# Design review: an antibody Fv against Clostridium acylphosphatase

Target acylphosphatase: MYRIKVLINGHVQGVGFRYFVCSLASKFNLTGFVKNLDNGDVYLEAQGSKENLEEFTILLKEGNRFSTVLGVDIDKTDIIPSEHKFKMKY

Starting Fv: VH: QVQLVQSGAEVKKPGASVKVSCKAFGYTFTKSFIHWVRQAPGQGLEWVGWILVRFGRTNYAQKFQGRVTMTRDTSISTAYMELSRLRSDDTAVYYCARQPFSLDFSYIWGQGTMVTVSS VL: DIQMTQSPSSVSASVGDRVTIACRASESIMMGLNWYQQRPGKAPQLLIYAASNLQSGVPSRFSGSGSGTDFTLTINSLQPEDFATYYCQQSFGAPTTFGGGTKLEIK

In silico complex, binder last:
Amino acid sequence: MYRIKVLINGHVQGVGFRYFVCSLASKFNLTGFVKNLDNGDVYLEAQGSKENLEEFTILLKEGNRFSTVLGVDIDKTDIIPSEHKFKMKY
Amino acid sequence: QVQLVQSGAEVKKPGASVKVSCKAFGYTFTKSFIHWVRQAPGQGLEWVGWILVRFGRTNYAQKFQGRVTMTRDTSISTAYMELSRLRSDDTAVYYCARQPFSLDFSYIWGQGTMVTVSS
Amino acid sequence: DIQMTQSPSSVSASVGDRVTIACRASESIMMGLNWYQQRPGKAPQLLIYAASNLQSGVPSRFSGSGSGTDFTLTINSLQPEDFATYYCQQSFGAPTTFGGGTKLEIK
């Protein structure tokens, strides 16, 4: 069980990217959240198995077909016990 | 231009297995999920499972766990669904459907493969 | 699993009529809803994706609306080729799940 912080830059707001992240997290049984940042970036935290997180991050770098992902910064962080949802935040 | 072409109809006896193929054209096969969906005569659509083509990772509907195996051969852009220990209520048209690797909303469906299970 | 409730299960209508079909998800799927048309003996054909976007080549008499849990497909001025079964499908979660279908019959 691992938790990651992910900062995504590029053309990633206003293009359905947070839906893409939430749907992908649901498919990989991840918990956490995703939100838009004021600078146009997307920030997320995701928690789940190492294998699922690795595959998840590969797909994040591809983006959805309406986005352009220019950079992805990933850091490990502490797990949050009893988290059982992946949420869109403001 | 994007197309999925499935193998032909199969007639099987109870207890046998069937393996349905789904060949992809016109897109990068490894950048997709392939879903398998079935439809019994006169019934609605029932999800069987998916395979994430790039990694070969699968997710099966609970009712098919232990009876279904989904595989792919990336060298010929072909996905497979094998269903074992067939019974008469497995009679259905089996569809493959592509979901793009980016997990957007667009699905492309194969033409369907009729599998008939009868004694 | 996310359950999709589709209504009505069937509808009889005449050429030229307006028909509305509803679909409700058991939890929010945001805009992750597709609508399909299925003619007898054929594979489902995508009509609407992301709740309201018309698939290329689909006539403009088809429209979709809604988000979250409540969605509708509207067919304005029915044509003879529109008599088919219609399904909603959520593509948000795993497993992907389908509504029970709506059979549209000629009156």

The site covered two target helices, one bearing Tyr19 through Phe28 and the other Asn52 through Glu62, along with the Gly63 to Arg65 loop and strand residue Met88. The light chain lay mainly along the first helix, while the heavy chain reached both helices and the loop.

All structures and effects on binding described here were computed, not measured. Antibody residues are marked heavy or light and numbered sequentially along each chain; unmarked residues belong to the target. Each mutant was built on and compared with the template, the best design up to that point.

## 1. Light Gly93 to Asp

Light Gly93, in CDR-L3, made a backbone hydrogen bond to target Lys27. Changing it to Asp was a predicted loss for binding. The mutant could not be placed reliably, so contacts offered no explanation, though this loop may need glycine's flexibility.

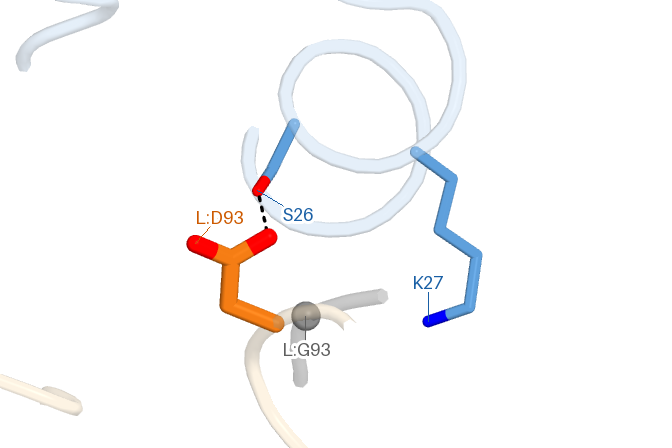
Light Gly93 to Asp near target Ser26 and Lys27, with the old residue gray, the new one orange and the target blue. Throughout, dashed lines are the polar contacts of just the one model drawn; only those that persist from model to model count as bonds in the text.

## 2. Heavy Arg57 to His, heavy Phe105 to Leu, light Gly93 to Thr

Heavy Arg57, in CDR-H2, lay against target Phe28, hydrogen-bonded to Asn52 and formed a salt bridge with Glu55. Heavy Phe105, in CDR-H3, touched Tyr19, and light Gly93 bonded to Lys27. The computed binding call was a loss. No dependable pose emerged, and no single change could be blamed.

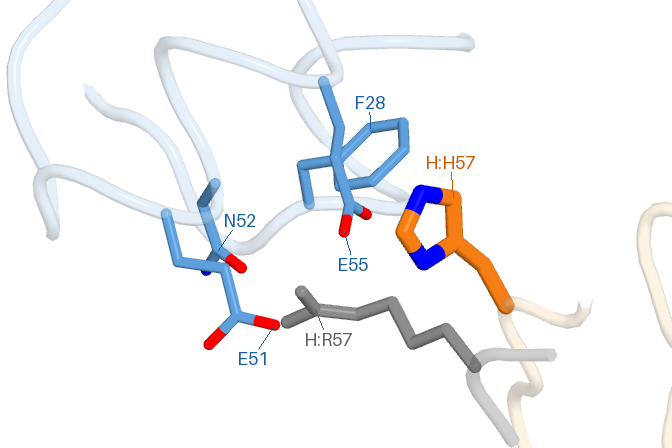
Heavy Arg57 to His, overlaid on the template's pose, near target Phe28, Glu51, Asn52 and Glu55.

## 3. Heavy Phe55 to His, heavy Arg57 to Tyr

In CDR-H2, heavy Phe55 rested on target Glu55 and Ile58, while heavy Arg57 engaged Phe28, Asn52 and Glu55. Calculations indicated that the pair of changes disfavored complex formation. The binding geometry was uncertain, leaving the cause open.

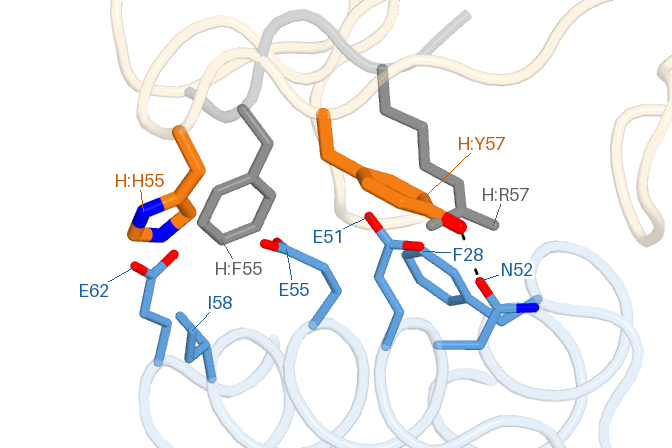
Heavy Arg57 to Tyr and heavy Phe55 to His near target Phe28, Asn52, Glu55 and Ile58.

## 4. Heavy Gln99 to Leu, light Met31 to Asn

Heavy Gln99, in CDR-H3, grazed target Lys27, and light Met31, in CDR-L1, leaned on Tyr19. The mutant was predicted to associate less readily than the template. It gave no trustworthy pose; losing either a polar group near the lysine or a nonpolar one beside the ring could have mattered.

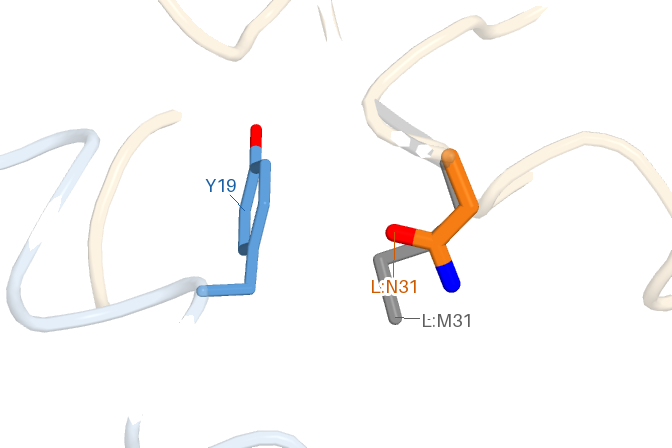
Light Met31 to Asn, overlaid on the template's pose, beside target Tyr19.

## 5. Heavy Leu52 to Tyr, heavy Phe55 to Lys, light Ser91 to Asp

Heavy Leu52, in CDR-H2, touched target Phe28, and heavy Phe55 touched Glu55 and Ile58. Light Ser91, in CDR-L3, made a backbone hydrogen bond to Lys27. Together the changes seemed to help predicted binding greatly, and this mutant became the template.

Heavy Tyr52 contacted Phe28, Glu55 and Leu59 and hydrogen-bonded to Glu55. Heavy Lys55 lay against Glu55, while light Asp91 only brushed Tyr19 and Ser23. Nearby, heavy Phe33 reached Leu59, heavy Gln99 bonded to Lys27, heavy Arg54 moved its salt bridge from Glu62 to Glu55, and heavy Arg57 lost its Phe28 packing and Glu55 bridge. Tyrosine plausibly suited a hydrophobic patch with an acidic edge, but its share was not isolated.

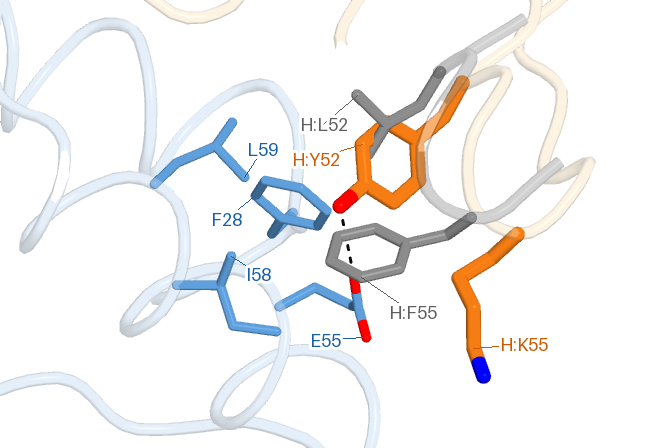
Heavy Leu52 to Tyr and heavy Phe55 to Lys near target Phe28, Glu55, Ile58 and Leu59.

## 6. Heavy Arg57 to Tyr, heavy Asp104 to Thr

Heavy Arg57 now hydrogen-bonded to target Asn52, and heavy Asp104, in CDR-H3, sat against Arg65. The changes were a predicted loss for binding. Both new residues made only glancing contacts, and heavy Leu103 came off Lys27. Either change may have cost charge complementarity, near Glu55 or Arg65.

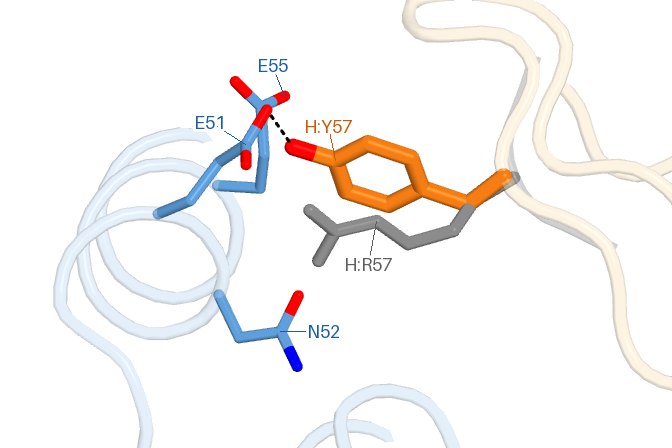
Heavy Arg57 to Tyr near target Glu51, Asn52 and Glu55.

## 7. Heavy Gln99 to Tyr

Heavy Gln99 hydrogen-bonded to target Lys27. The computed call for Tyr was a large loss. The ring found no stable partner, and despite new contacts elsewhere, heavy Phe33 lost Lys27 and Leu59 while heavy Tyr52 lost Leu59. The bulkier residue probably disturbed neighboring packing as well as removing the bond.

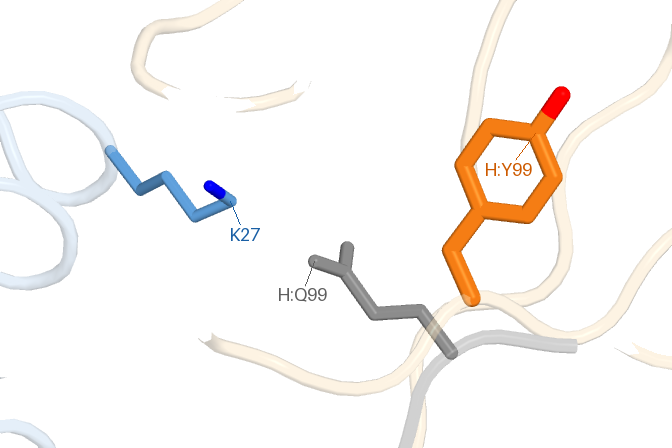
Heavy Gln99 to Tyr beside target Lys27.

## 8. Heavy Phe101 to Trp

Heavy Phe101, in CDR-H3, rested on target Leu59. Calculations indicated that Trp favored complex formation, and it was carried forward. It spanned Ile58, Leu59 and Glu62, so the larger ring likely covered more of the second helix.

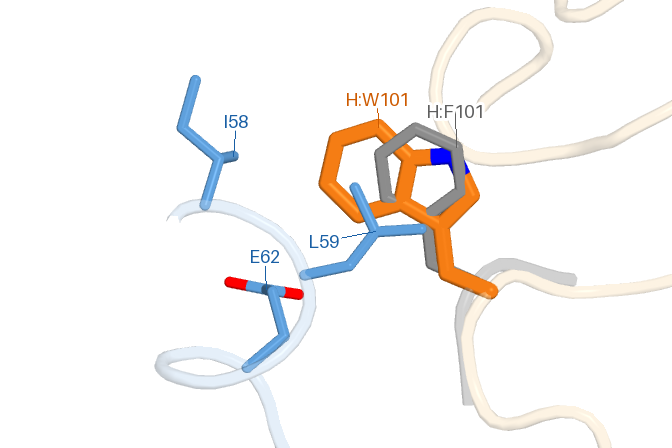
Heavy Phe101 to Trp near target Ile58, Leu59 and Glu62.

## 9. Heavy Arg54 to Leu

Heavy Arg54, in CDR-H2, formed a salt bridge with target Glu55. The Leu mutant was predicted to associate about as readily as the template, which was kept. Leucine made no lasting contact, heavy Tyr52 lost Phe28, and light Ala94 gained packing against Ser26 and Lys27. The salt bridge appeared dispensable.

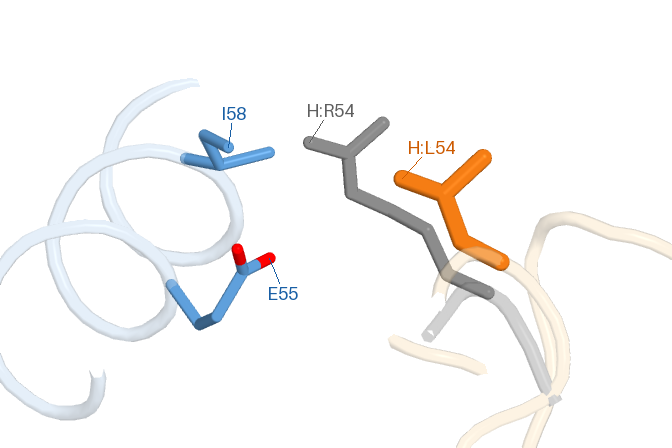
Heavy Arg54 to Leu near target Glu55 and Ile58.

## 10. Heavy Arg54 to His

Heavy Arg54, still paired with target Glu55, was next changed to His. This seemed not to matter for predicted binding, and the template stayed. Histidine only skimmed Glu55, light Ala94 gained Lys27 and heavy Phe33 lost Phe28. Again the charge pair looked unnecessary.

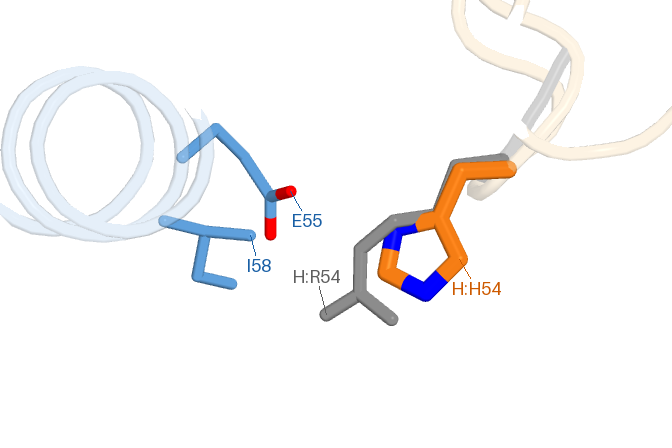
Heavy Arg54 to His near target Glu55 and Ile58.

## 11. Heavy Arg54 to Ser

The same partner of target Glu55 was then changed to Ser. This was a large predicted loss for binding. Serine held no steady contact, heavy Phe33 lost Leu59, and heavy Trp101 lost Ile58. Since Leu and His were tolerated without the bridge, the likelier need was enough bulk to support the surrounding packing.

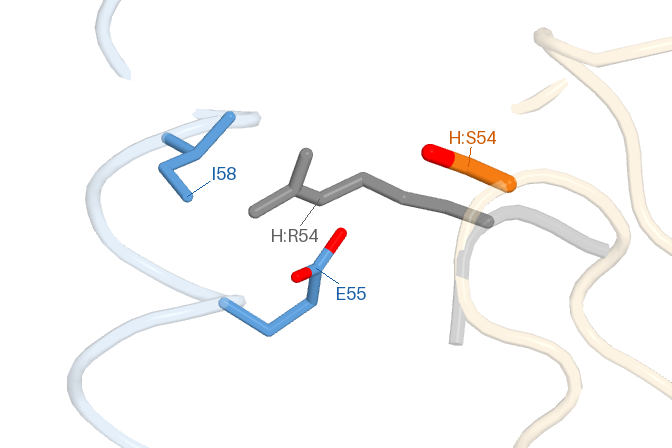
Heavy Arg54 to Ser near target Glu55 and Ile58.

## 12. Heavy Phe33 to Trp, heavy Phe105 to Leu

Heavy Phe33, in CDR-H1, contacted target Lys27, Phe28 and Leu59, and heavy Phe105 touched Tyr19. The computed binding call was a gain, and both changes entered the template. Heavy Trp33 kept the old contacts and added Leu24, heavy Leu105 lay against Arg65, and heavy Tyr52 lost Leu59. Better filling between the helices was a plausible reason, though neither change was tried alone.

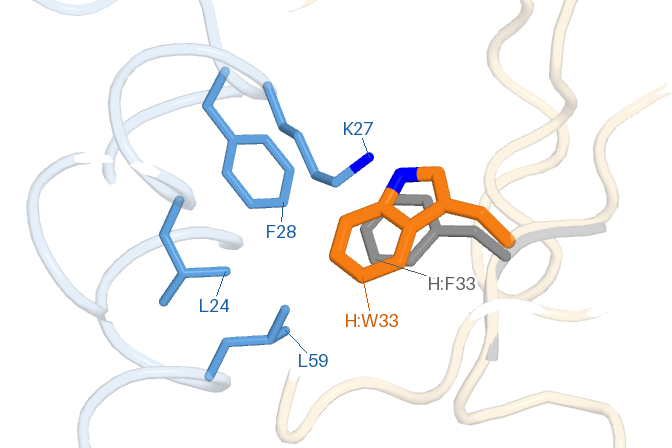
Heavy Phe33 to Trp near target Leu24, Lys27, Phe28 and Leu59.

## 13. Light Ala94 to Asn

Light Ala94, in CDR-L3, made a backbone hydrogen bond to target Ser26. Calculations indicated that Asn favored complex formation, and it was retained. It settled against Ser26 and Lys27, where a longer polar side chain probably matched the polar end of the helix better.

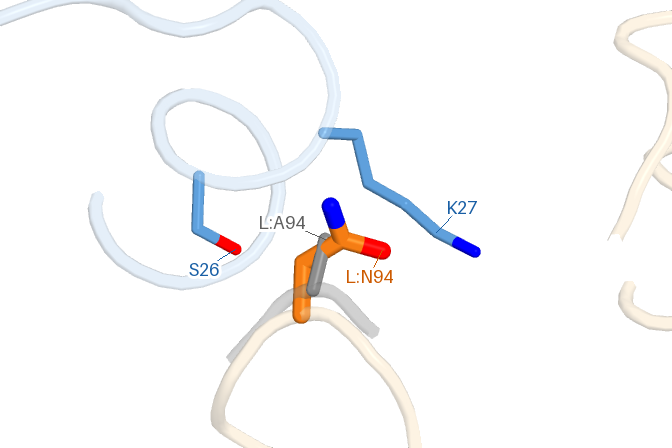
Light Ala94 to Asn near target Ser26 and Lys27.

## 14. Heavy Trp50 to Glu, light Tyr49 to Asp, light Phe92 to Ile

Heavy Trp50, in CDR-H2, grazed target Lys27, and light Tyr49, in the framework, grazed Arg65. Light Phe92, in CDR-L3, covered Tyr19 and Cys22 and made a backbone hydrogen bond to Ser23. The mutant was predicted to associate less readily than the template.

Heavy Glu50 formed a salt bridge with Lys27, light Asp49 found no steady partner, and light Ile92 touched Tyr19 and Ser23. Light Asn94 gained hydrogen bonds to Ser26, but heavy Trp33 lost Leu24 and light Met31 lost Tyr19. The new polar contacts apparently did not repay the removal of the aromatic rings.

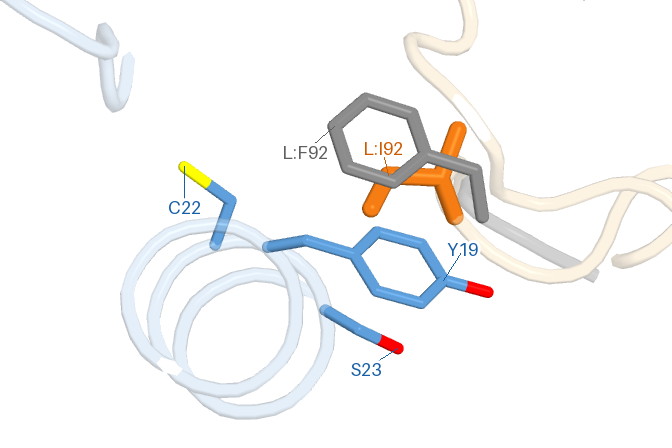
Light Phe92 to Ile near target Tyr19, Cys22 and Ser23.

## 15. Heavy Tyr52 to Arg

Heavy Tyr52 lay against target Phe28 and Glu55, hydrogen-bonding to the latter. Arg seemed to hurt predicted binding severely. It formed a salt bridge with Glu55 but gave up Phe28, while heavy Trp33 lost Leu24, heavy Lys55 lost Glu55 and heavy Gln99 lost its bond to Lys27. Charge was probably a poor substitute for the ring's shape.

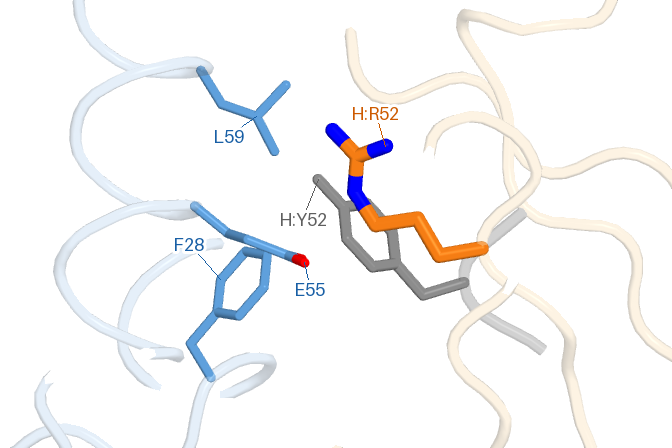
Heavy Tyr52 to Arg near target Phe28, Glu55 and Leu59.

## 16. Heavy Trp33 to Leu, heavy Arg57 to Asn

Heavy Trp33 contacted target Leu24, Lys27, Phe28 and Leu59, and heavy Arg57 by now hydrogen-bonded to the Lys27 backbone. The changes were a large predicted loss for binding. No reliable pose was obtained. Leucine may have underfilled the space between the helices, but the other change could also have contributed.

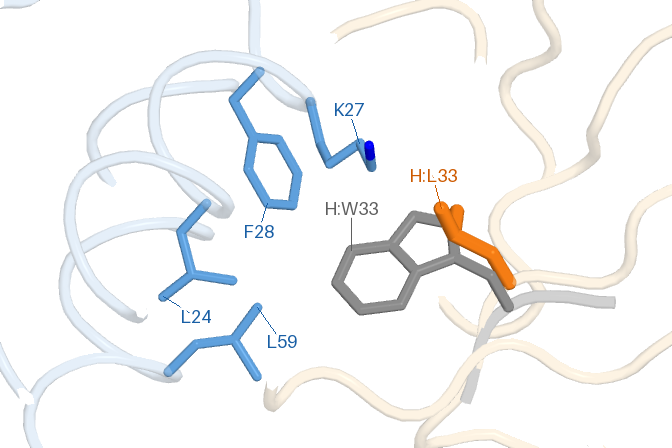
Heavy Trp33 to Leu near target Leu24, Lys27, Phe28 and Leu59.

## 17. Heavy Ser102 to His

Heavy Ser102, in CDR-H3, touched target Asn64. The computed call for His was essentially no change, so the template stayed. Histidine reached Arg65 as well as Asn64, suggesting that extra contact with this loop was worth little.

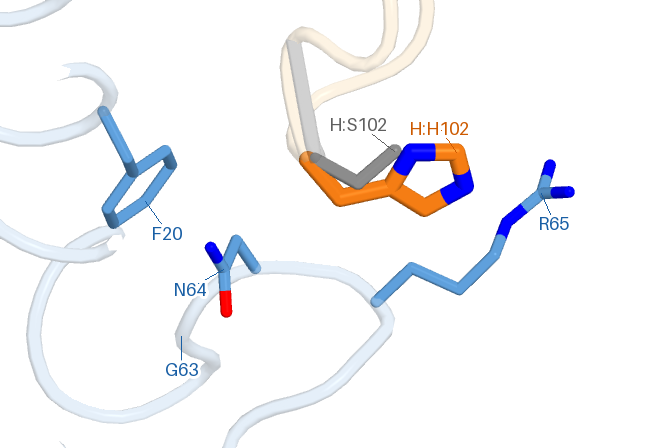
Heavy Ser102 to His near target Phe20, Gly63, Asn64 and Arg65.

## 18. Heavy Trp33 to Tyr, light Gly32 to Tyr

Heavy Trp33 sat among target Leu24, Lys27, Phe28 and Leu59, while light Gly32, in CDR-L1, scarcely reached Tyr19. Calculations indicated that the changes strongly disfavored complex formation. Without a credible pose, lost tryptophan packing could not be told apart from crowding at the former glycine.

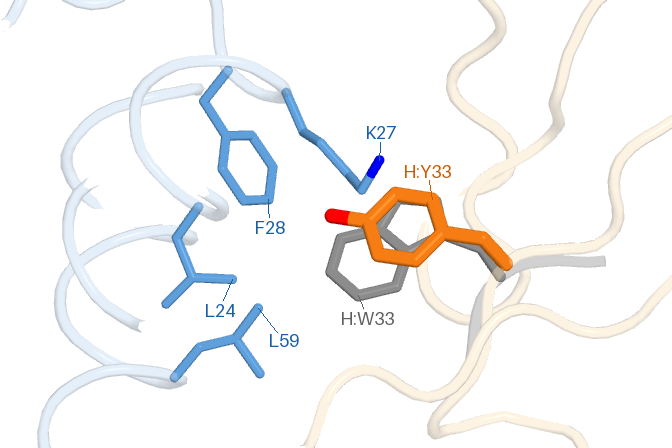
Heavy Trp33 to Tyr near target Leu24, Lys27, Phe28 and Leu59.

## The best design and what the predictions favored

Mutant 13 ranked best, with predicted binding far better than the start and a confidently modelled interface. It differed from the start in carrying heavy Trp33, heavy Tyr52, heavy Lys55, heavy Trp101, heavy Leu105, light Asp91 and light Asn94.

Final Fv: VH: QVQLVQSGAEVKKPGASVKVSCKAFGYTFTKSWIHWVRQAPGQGLEWVGWIYVRKGRTNYAQKFQGRVTMTRDTSISTAYMELSRLRSDDTAVYYCARQPWSLDLSYIWGQGTMVTVSS VL: DIQMTQSPSSVSASVGDRVTIACRASESIMMGLNWYQQRPGKAPQLLIYAASNLQSGVPSRFSGSGSGTDFTLTINSLQPEDFATYYCQQDFGNPTTFGGGTKLEIK

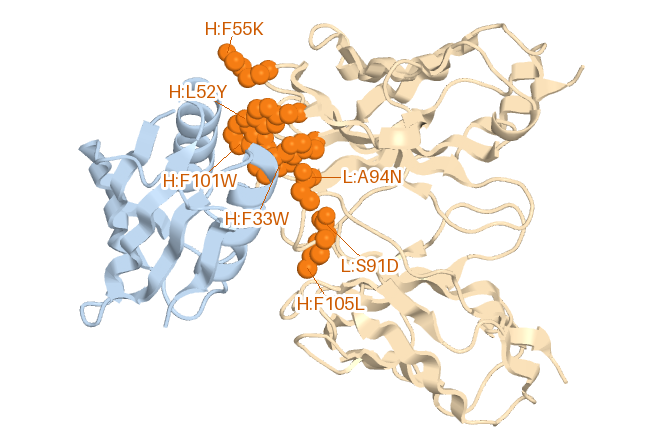
The final complex, with the target pale blue, the Fv pale orange and side chains that differ from the start as orange spheres.

The predictions favored large aromatic residues across the two helices: heavy Trp33 against target Leu24, Lys27, Phe28 and Leu59, heavy Trp101 along Ile58, Leu59 and Glu62, and heavy Tyr52 between Phe28 and Glu55. Around Ser26 and Lys27 they favored neutral amides, heavy Gln99 and light Asn94. Heavy position 54 appeared to need bulk more than charge, while heavy position 102 accepted Ser or His.

Other modelled contacts were never tested singly. Light Met30, light Met31 and light Phe92 gathered around Tyr19, heavy Leu103 covered Phe20, Ser23 and Leu24, and heavy Lys31 paired with Glu62.

The predictions argued against Arg at heavy 52, Ser at heavy 54, Tyr at heavy 99 and Asp at light 93. Every mutant that replaced heavy Trp33 or heavy Arg57 also fared worse, though always alongside other changes. Where an aromatic residue was exchanged for one that formed a salt bridge, in mutants 14 and 15, the predictions favored the design that kept the ring.